The target is an anti-sigma factor antagonist from Rhodospirillales, and the binder is a nanobody (VHH).

Target sequence: MNYKTEIADGTTTVEVTGRFTFGDHSSFRKLIEEVRGHDSSTLVLNIAGVDFIDSAGLGMLLLARDEGEKTNTTVVLRGAQGQVKRMLEVARFDTLFKLED

Starting nanobody: QVQLQESGGGLVQPGGSLRLSCAASGGTDEVVAMSWVRQAPGEGREWVSSILPFVNYAFYADSVKGRFTIARDNVKNTLYLLMDSLKSDDTAVYYCAKLSLGPDGEIVEHWGQGTQVTVSS

Predicted complex (target, then binder):
Amino acid sequence: MNYKTEIADGTTTVEVTGRFTFGDHSSFRKLIEEVRGHDSSTLVLNIAGVDFIDSAGLGMLLLARDEGEKTNTTVVLRGAQGQVKRMLEVARFDTLFKLED
Amino acid sequence: QVQLQESGGGLVQPGGSLRLSCAASGGTDEVVAMSWVRQAPGEGREWVSSILPFVNYAFYADSVKGRFTIARDNVKNTLYLLMDSLKSDDTAVYYCAKLSLGPDGEIVEHWGQGTQVTVSS
């Protein structure tokens, strides 16, 4: 996966692209450590550019949510499409995250 | 082929407890989630609880949070739902579901036949 981060007004926005699988865990951990340093109240993960996610990818999103809870940061998932959207639906991520188009 | 068999349902008084089991067999695909879903008479299906096996992460519908516990035994390949403080509103047929990631990246759903839980004085 690749990502680009933008910070504005208490919101960190991360645009994620490519595939989001187990092989991306070290990149995703770096992303989370970077976001933690920003002290934002909202983290937006824009996943519109992600074309595939597996069970490990879902687990990494949950880690981001759990880290956000420790720091009073709301994690928002934006723009899920195709296979990614289907995976979020079957895993009931609507009950765990704020989902945006 | 995947097979799911629920058991442990029955008649219980309000405030009582039950443990549901779902014995799973077959299938080689990556398991995305295992879930309990219930259906009361004349109602649609209501999601109750899920577990994501890769991270052993469990989560619940608000209506059952704090009263129900989902757990998985990987050795026995069995999913459990421990239900405490049961209410009449929990009366339903409880279904086990297994959600797998197929070889082409598609989600494959398998469902059991259900087990009846009746909460009545």

The target site is mostly helical. Its nonpolar residues include Phe22, Leu62, Met87, Val90, Phe93 and Leu96, accompanied by polar Ser55, Arg65, Gln83 and Arg86, while loops contribute Phe52, Asp54 and Arg92. Numbering runs sequentially along each chain, not by an antibody scheme.

All structures and binding effects here come from computer models, not from measurements. Every mutation is in the binder, and each variant is built from and compared with the best design so far.

Q: Binder Leu52 in CDR2 touches target Leu62 and Phe93, and Ile107 in CDR3 touches target Arg86, Met87 and Val90. What does p.Leu52Ile/p.Ile107Val do?

A: The pair is computed to be favorable and is carried forward. Ile52 keeps only Phe93, and Val107 keeps Arg86 and Met87. Binder Glu109 trades its salt bridge with target Arg86 for contact with Val90, and binder Phe59 leaves target Ala91. These changes, mostly losses, do not explain the gain, and neither mutation can be credited alone.

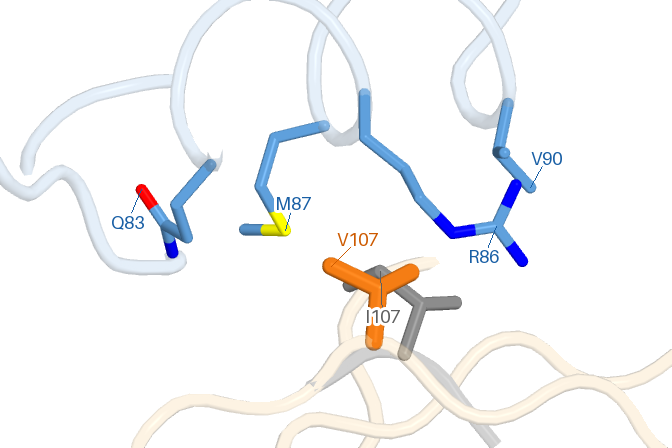
The p.Ile107Val site near target Arg86, Met87 and Val90, with the old side chain gray, the new one orange and target residues blue. Only one of the repeated predictions is pictured each time, with dashes for its possible hydrogen bonds; the text counts only contacts that most of the models share.

Q: Binder Val32 in CDR1 rests against target Met87. How does p.Val32Ile fare?

A: The modelled interaction gets weaker, so valine stays. Ile32 still meets Met87, while binder Glu109 switches from target Val90 back to its Arg86 salt bridge. The contacts offer no clear cause.

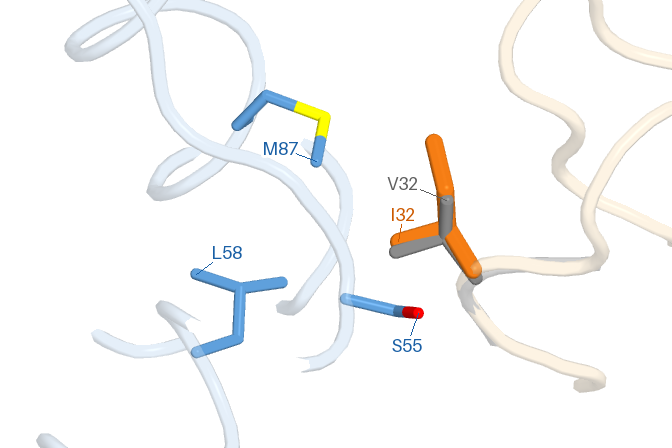
The p.Val32Ile site with target Ser55, Leu58 and Met87.

Q: Binder Leu101 in CDR3 lies against target Asp54 and Met87. What follows from p.Leu101Asp?

A: It is computed to be strongly unfavorable. The variant cannot be placed reliably on the target, so its contacts are unknown. A carboxylate would plausibly repel Asp54 and be a poor partner for nonpolar Met87.

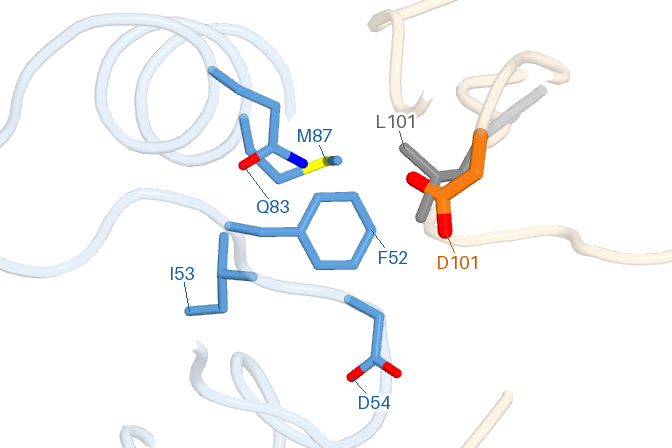
The p.Leu101Asp site with target Phe52, Asp54 and Met87.

Q: The ring of binder Phe54 in CDR2 touches target Phe22, Ser55 and Ala56. What if p.Phe54Tyr adds a hydroxyl?

A: Predicted binding is about the same, and phenylalanine is retained. Tyrosine meets the same residues, and its hydroxyl appears to find no partner.

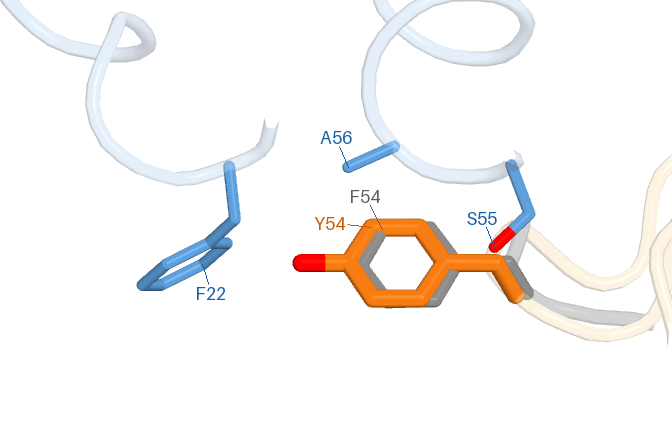
The p.Phe54Tyr site with target Phe22, Ser55 and Ala56.

Q: Binder Val107 contacts target Arg86 and Met87. What is the effect of p.Val107Glu?

A: This mutation is computed to be unfavorable. Glu107 forms a salt bridge with Arg86 but loses Met87. The new charge pair probably fails to repay the lost nonpolar contact and the cost of stripping water from a carboxylate.

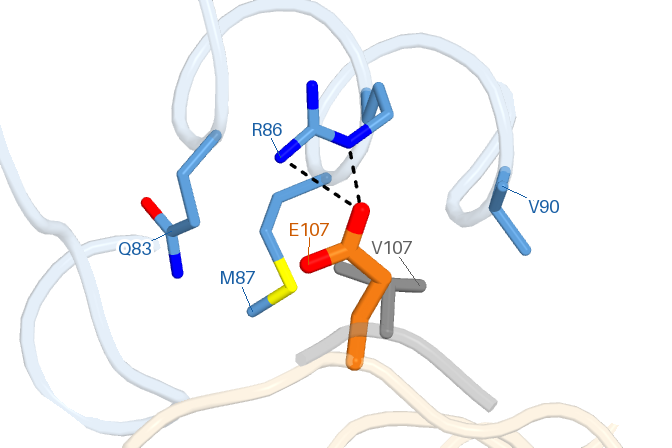
The p.Val107Glu site with target Arg86 and Met87.

Q: Binder Phe54 covers target Phe22, Ser55 and Ala56, while Gly105 in CDR3 only grazes target Phe52 and Gln83. What comes of p.Phe54Ile/p.Gly105Ala?

A: The modelled interaction hardly changes, and neither mutation is kept. Ile54 gives up Phe22, and the methyl group of Ala105 reaches Phe52. The effects may cancel, or both may be small.

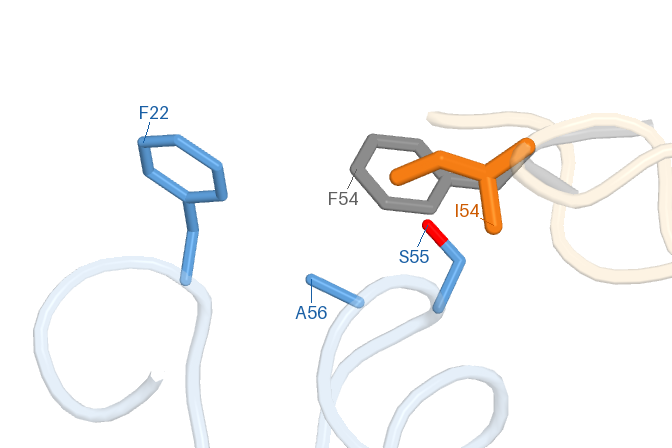
The p.Phe54Ile site with target Phe22, Ser55 and Ala56.

Q: Binder Leu99 in CDR3 sits against target Val90 and Ala91. How does p.Leu99Tyr fare?

A: The modelled interaction gets much stronger, making this the best design so far. Tyr99 itself touches only Val90. Elsewhere, binder Val31 and Gly105 gain backbone hydrogen bonds to target Ser55 and Gln83, respectively, and binder Val107 replaces Glu109 against Val90. The ring may therefore act indirectly, settling CDR1 and CDR3 into a better fit.

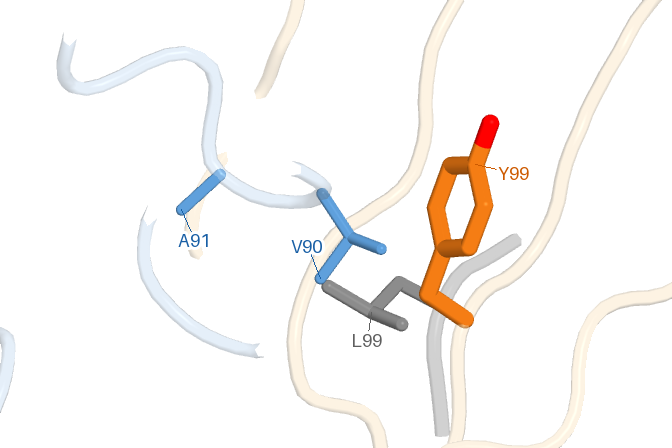
The p.Leu99Tyr site with target Val90 and Ala91.

Q: With Tyr99 in place, binder Phe54 still meets target Phe22, Ser55 and Ala56. What does p.Phe54Leu do?

A: It is computed to be roughly neutral and is not adopted. Leucine holds Ser55 and Ala56 without reaching Phe22, suggesting that the contact between the two aromatic rings contributes little.

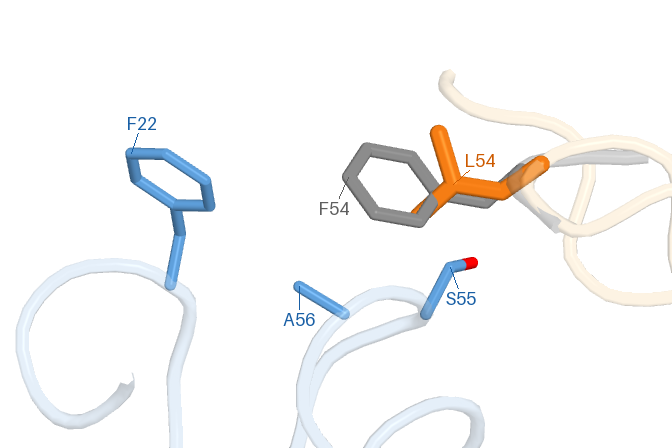
The p.Phe54Leu site with target Phe22, Ser55 and Ala56.

Q: Binder Val32 touches target Met87, and binder Leu101 now touches target Phe52, Asp54 and Met87. What happens with p.Val32Trp/p.Leu101Trp?

A: A much weaker modelled interaction results. Trp101 keeps the leucine's partners, and Trp32 spreads across target Ser55, Leu58, Met87 and Val90. Binder Glu30 moves away from Asp54 but also loses its packing against Ser55 and its hydrogen bond to that residue's backbone. The large rings may crowd the interface despite their added contacts, though neither can be blamed separately.

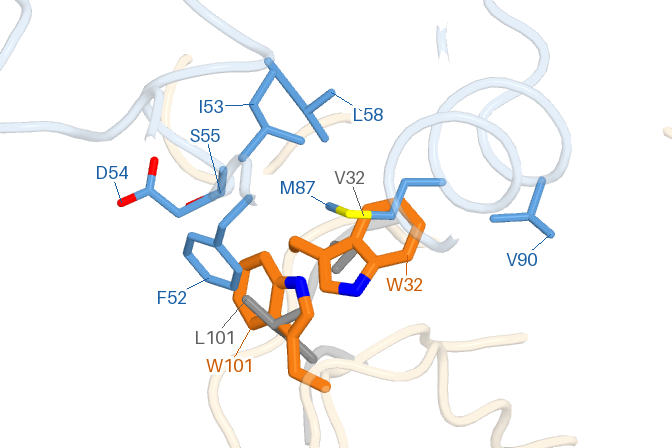
The p.Val32Trp/p.Leu101Trp sites with target Phe52, Asp54, Ser55, Leu58, Met87 and Val90.

Q: Binder Val32 contacts target Met87 as before. What does p.Val32Ile do in the design carrying Tyr99?

A: This time predicted binding is essentially unchanged, and valine remains. Ile32 again touches only Met87. The same mutation was unfavorable earlier, so tolerance of the extra carbon seems to depend on the surrounding loops.

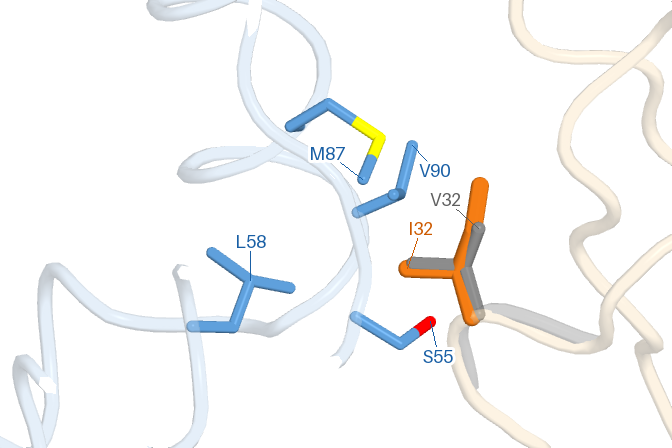
The p.Val32Ile site with target Ser55, Leu58, Met87 and Val90.

Q: Binder Glu30 in CDR1 hydrogen-bonds to the side chain and backbone of target Ser55, close to the like charge of target Asp54. What about p.Glu30Gln?

A: The modelled interaction holds steady, and the mutation is not kept. Glutamine preserves the Ser55 contacts while removing the charge, so repulsion from Asp54 appears to cost little at this position.

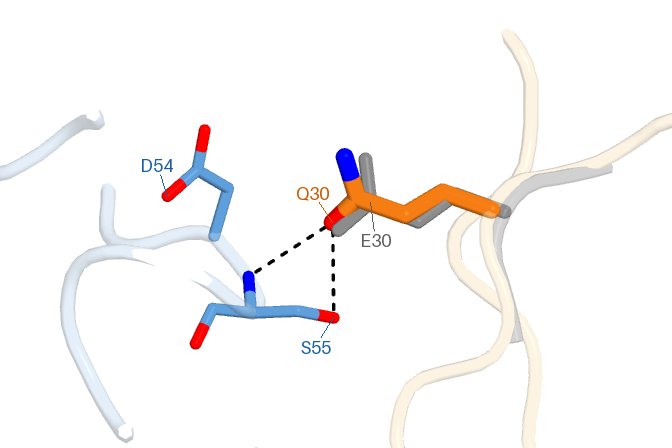
The p.Glu30Gln site with target Asp54 and Ser55.

Q: Binder Ile52 leans on target Phe93. What is the effect of p.Ile52Pro?

A: The change is computed to be highly unfavorable. Pro52 makes no lasting target contact. Binder Phe54 shifts from target Ala56 to Leu58 and Gly59, binder Val55 loses target Gly59, and binder Tyr57 loses its hydrogen bond to target Arg65, although binder Val32 gains target Val90. Proline's constrained backbone probably reshapes CDR2.

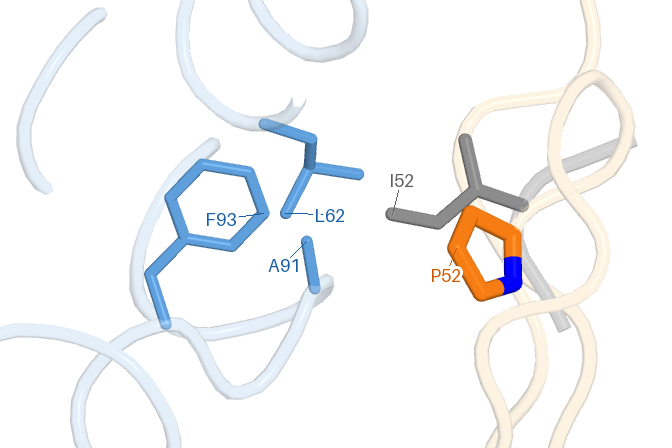
The p.Ile52Pro site with target Leu62, Ala91 and Phe93.

Q: Binder Phe54 meets target Phe22, Ser55 and Ala56, while Tyr57, also in CDR2, touches target Leu62 and Leu96 and hydrogen-bonds to Arg65. How does p.Phe54Gln/p.Tyr57Thr fare?

A: Together they weaken the modelled interaction. Gln54 retains only Ser55, and Thr57 scarcely reaches Leu62. Given the tolerance seen at binder position 54, losing the tyrosine is the likelier cause, but no variant isolates it.

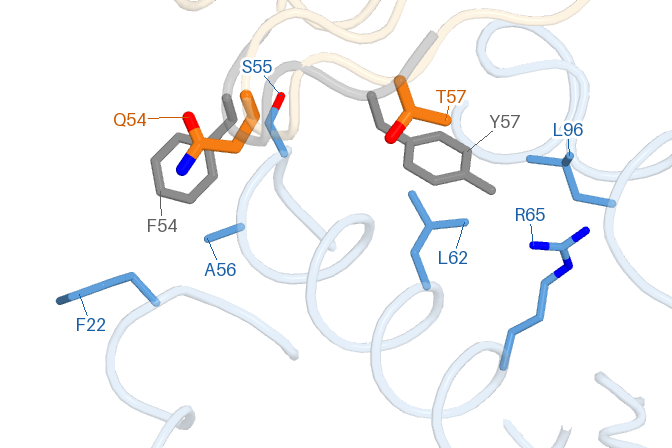
The p.Phe54Gln/p.Tyr57Thr sites with target Phe22, Ser55, Leu62, Arg65 and Leu96.

Q: Binder Ser35 in CDR1 just brushes target Val90, which binder Tyr99 contacts directly. What follows from p.Ser35Gly/p.Tyr99Ile?

A: The modelled interaction gets far weaker. Gly35 has no consistent contact, while Ile99 still touches Val90. The backbone hydrogen bonds from binder Val31 and Gly105 disappear, as does the packing of binder Glu30 against target Ser55. This fits a loop-supporting role for tyrosine, though the flexible glycine may share the blame.

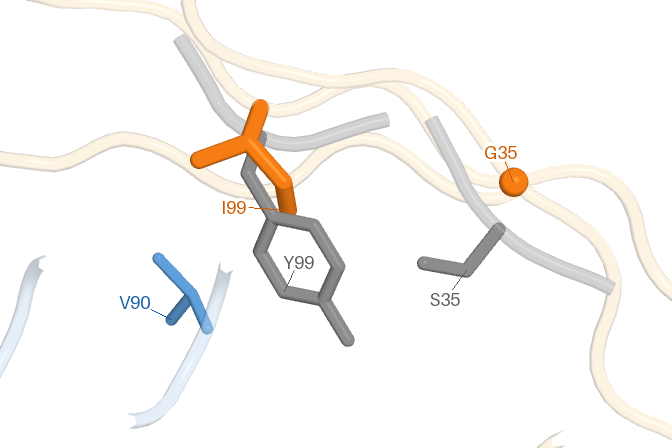
The p.Ser35Gly/p.Tyr99Ile sites with target Val90.

Q: Binder Phe59 in CDR2 lies along target Ala91, Arg92 and Leu96. What does p.Phe59Tyr do?

A: It is computed to make little difference, so phenylalanine stays. Tyr59 keeps those partners and adds a hydrogen bond to the Ala91 backbone, while binder Val31 loses its bond to target Ser55. Gain and loss may offset each other.

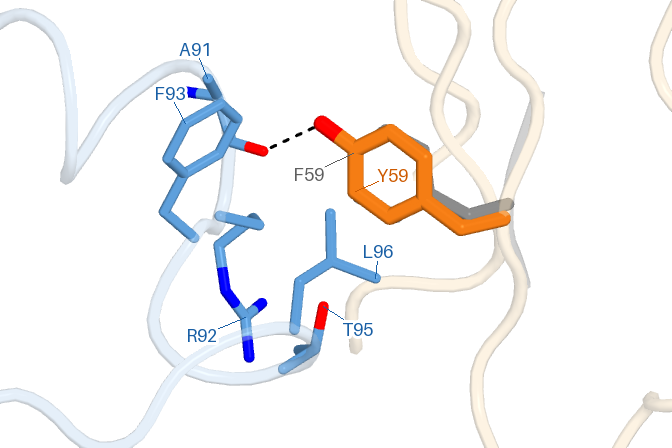
The p.Phe59Tyr site with target Ala91, Arg92 and Leu96.

Q: In the best design so far, binder Glu109 in CDR3 again forms a salt bridge with target Arg86. What happens with p.Glu109Asp?

A: Predicted binding stays level, and glutamate is retained. The shorter aspartate makes only marginal contact with Arg86, which suggests that this salt bridge is dispensable.

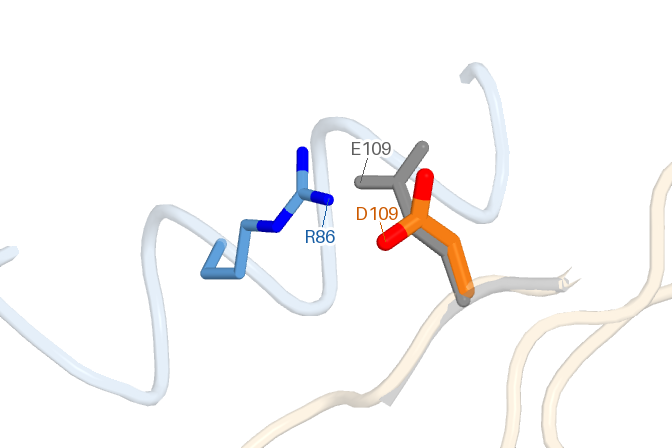
The p.Glu109Asp site with target Arg86.

Q: What comes of p.Phe54Val, which replaces the binder ring touching target Phe22, Ser55 and Ala56?

A: There is no appreciable change in the modelled interaction, and the variant is set aside. Val54 touches only Ser55, so the contacts with Phe22 and Ala56 both appear to matter little.

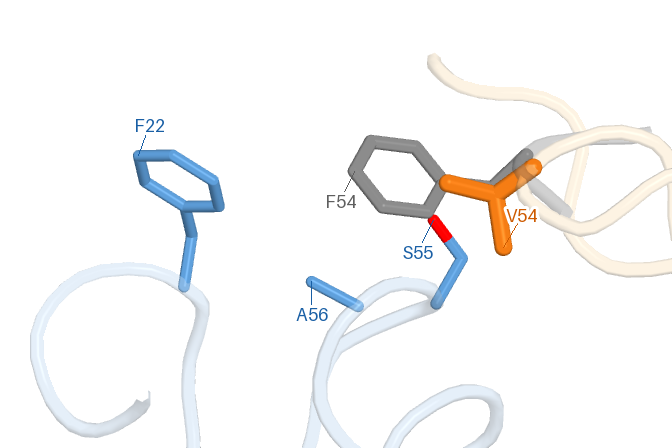
The p.Phe54Val site with target Phe22, Ser55 and Ala56.

Q: Binder Tyr99 rests on target Val90. How does p.Tyr99Arg fare?

A: Arginine is computed to be very unfavorable. It still touches Val90, so the contacts alone do not explain the drop. A flexible, charged chain may suit this nonpolar spot poorly and lack the support that a ring gives the loops.

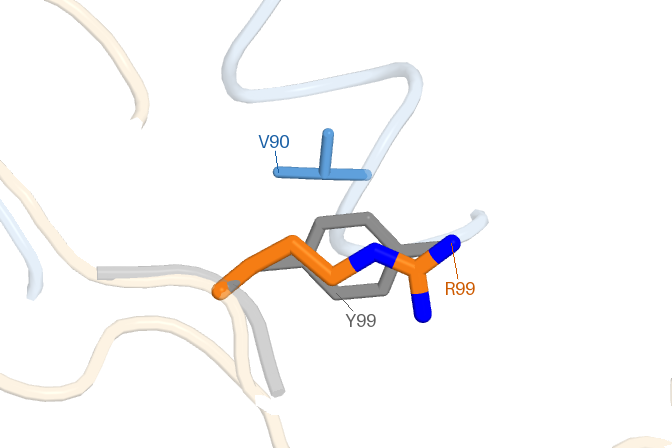
The p.Tyr99Arg site with target Val90.

Q: Binder Phe59 touches target Ala91, Arg92 and Leu96, and binder Gly105 makes a backbone hydrogen bond to target Gln83. What is the effect of p.Phe59Trp/p.Gly105Phe?

A: With this pair, the modelled interaction gets weaker. The old contacts persist, Trp59 adds a hydrogen bond to target Thr95, and Phe105 reaches target Phe52. These additions do not account for the result; strain from either larger residue is one possibility.

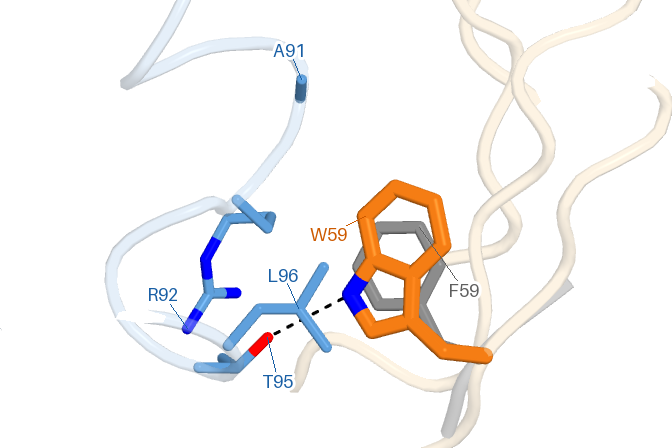
The p.Phe59Trp site with target Ala91, Arg92, Thr95 and Leu96.

The best design overall carries p.Leu52Ile/p.Leu99Tyr/p.Ile107Val. Its modelled interaction is much stronger than that of the starting nanobody, and its interface is predicted with confidence.

Final sequence: QVQLQESGGGLVQPGGSLRLSCAASGGTDEVVAMSWVRQAPGEGREWVSSIIPFVNYAFYADSVKGRFTIARDNVKNTLYLLMDSLKSDDTAVYYCAKYSLGPDGEVVEHWGQGTQVTVSS

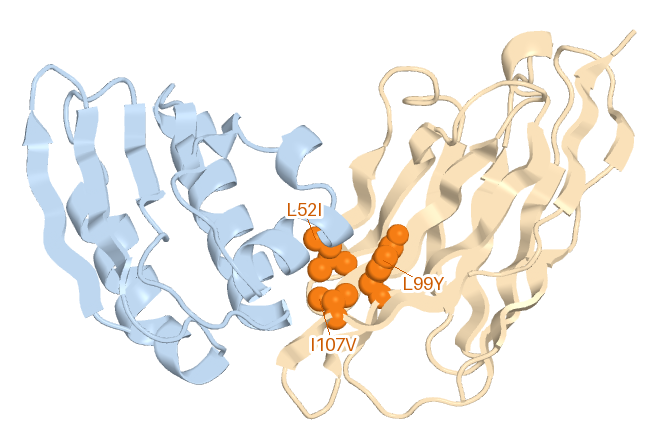
The whole final complex, with the target pale blue, the binder pale orange and side chains that differ from the start as orange spheres.

Against this target, the predictions favor tyrosine at binder position 99, beside target Val90, together with backbone hydrogen bonds to target Ser55 and Gln83. Around target Met87 they favor moderately sized nonpolar side chains: binder Val32, Leu101 and Val107. In CDR2 they favor keeping Ile52 against target Phe93 and probably Tyr57 against target Leu62, Leu96 and Arg65. Phenylalanine or tyrosine serves at binder position 59, sharing target Arg92 with framework Trp47, which was never varied.

Binder position 54 accepts aromatic or smaller aliphatic residues, position 30 accepts glutamate or glutamine, and position 109 accepts either acidic residue. The predictions disfavor proline at binder position 52, arginine at 99 and acidic residues at 101 or 107, as well as the bulky pairs tried at 32 and 101 or at 59 and 105. They seem to reward preserved loop shape and well-fitted nonpolar contact more than an extra salt bridge or a larger contact area.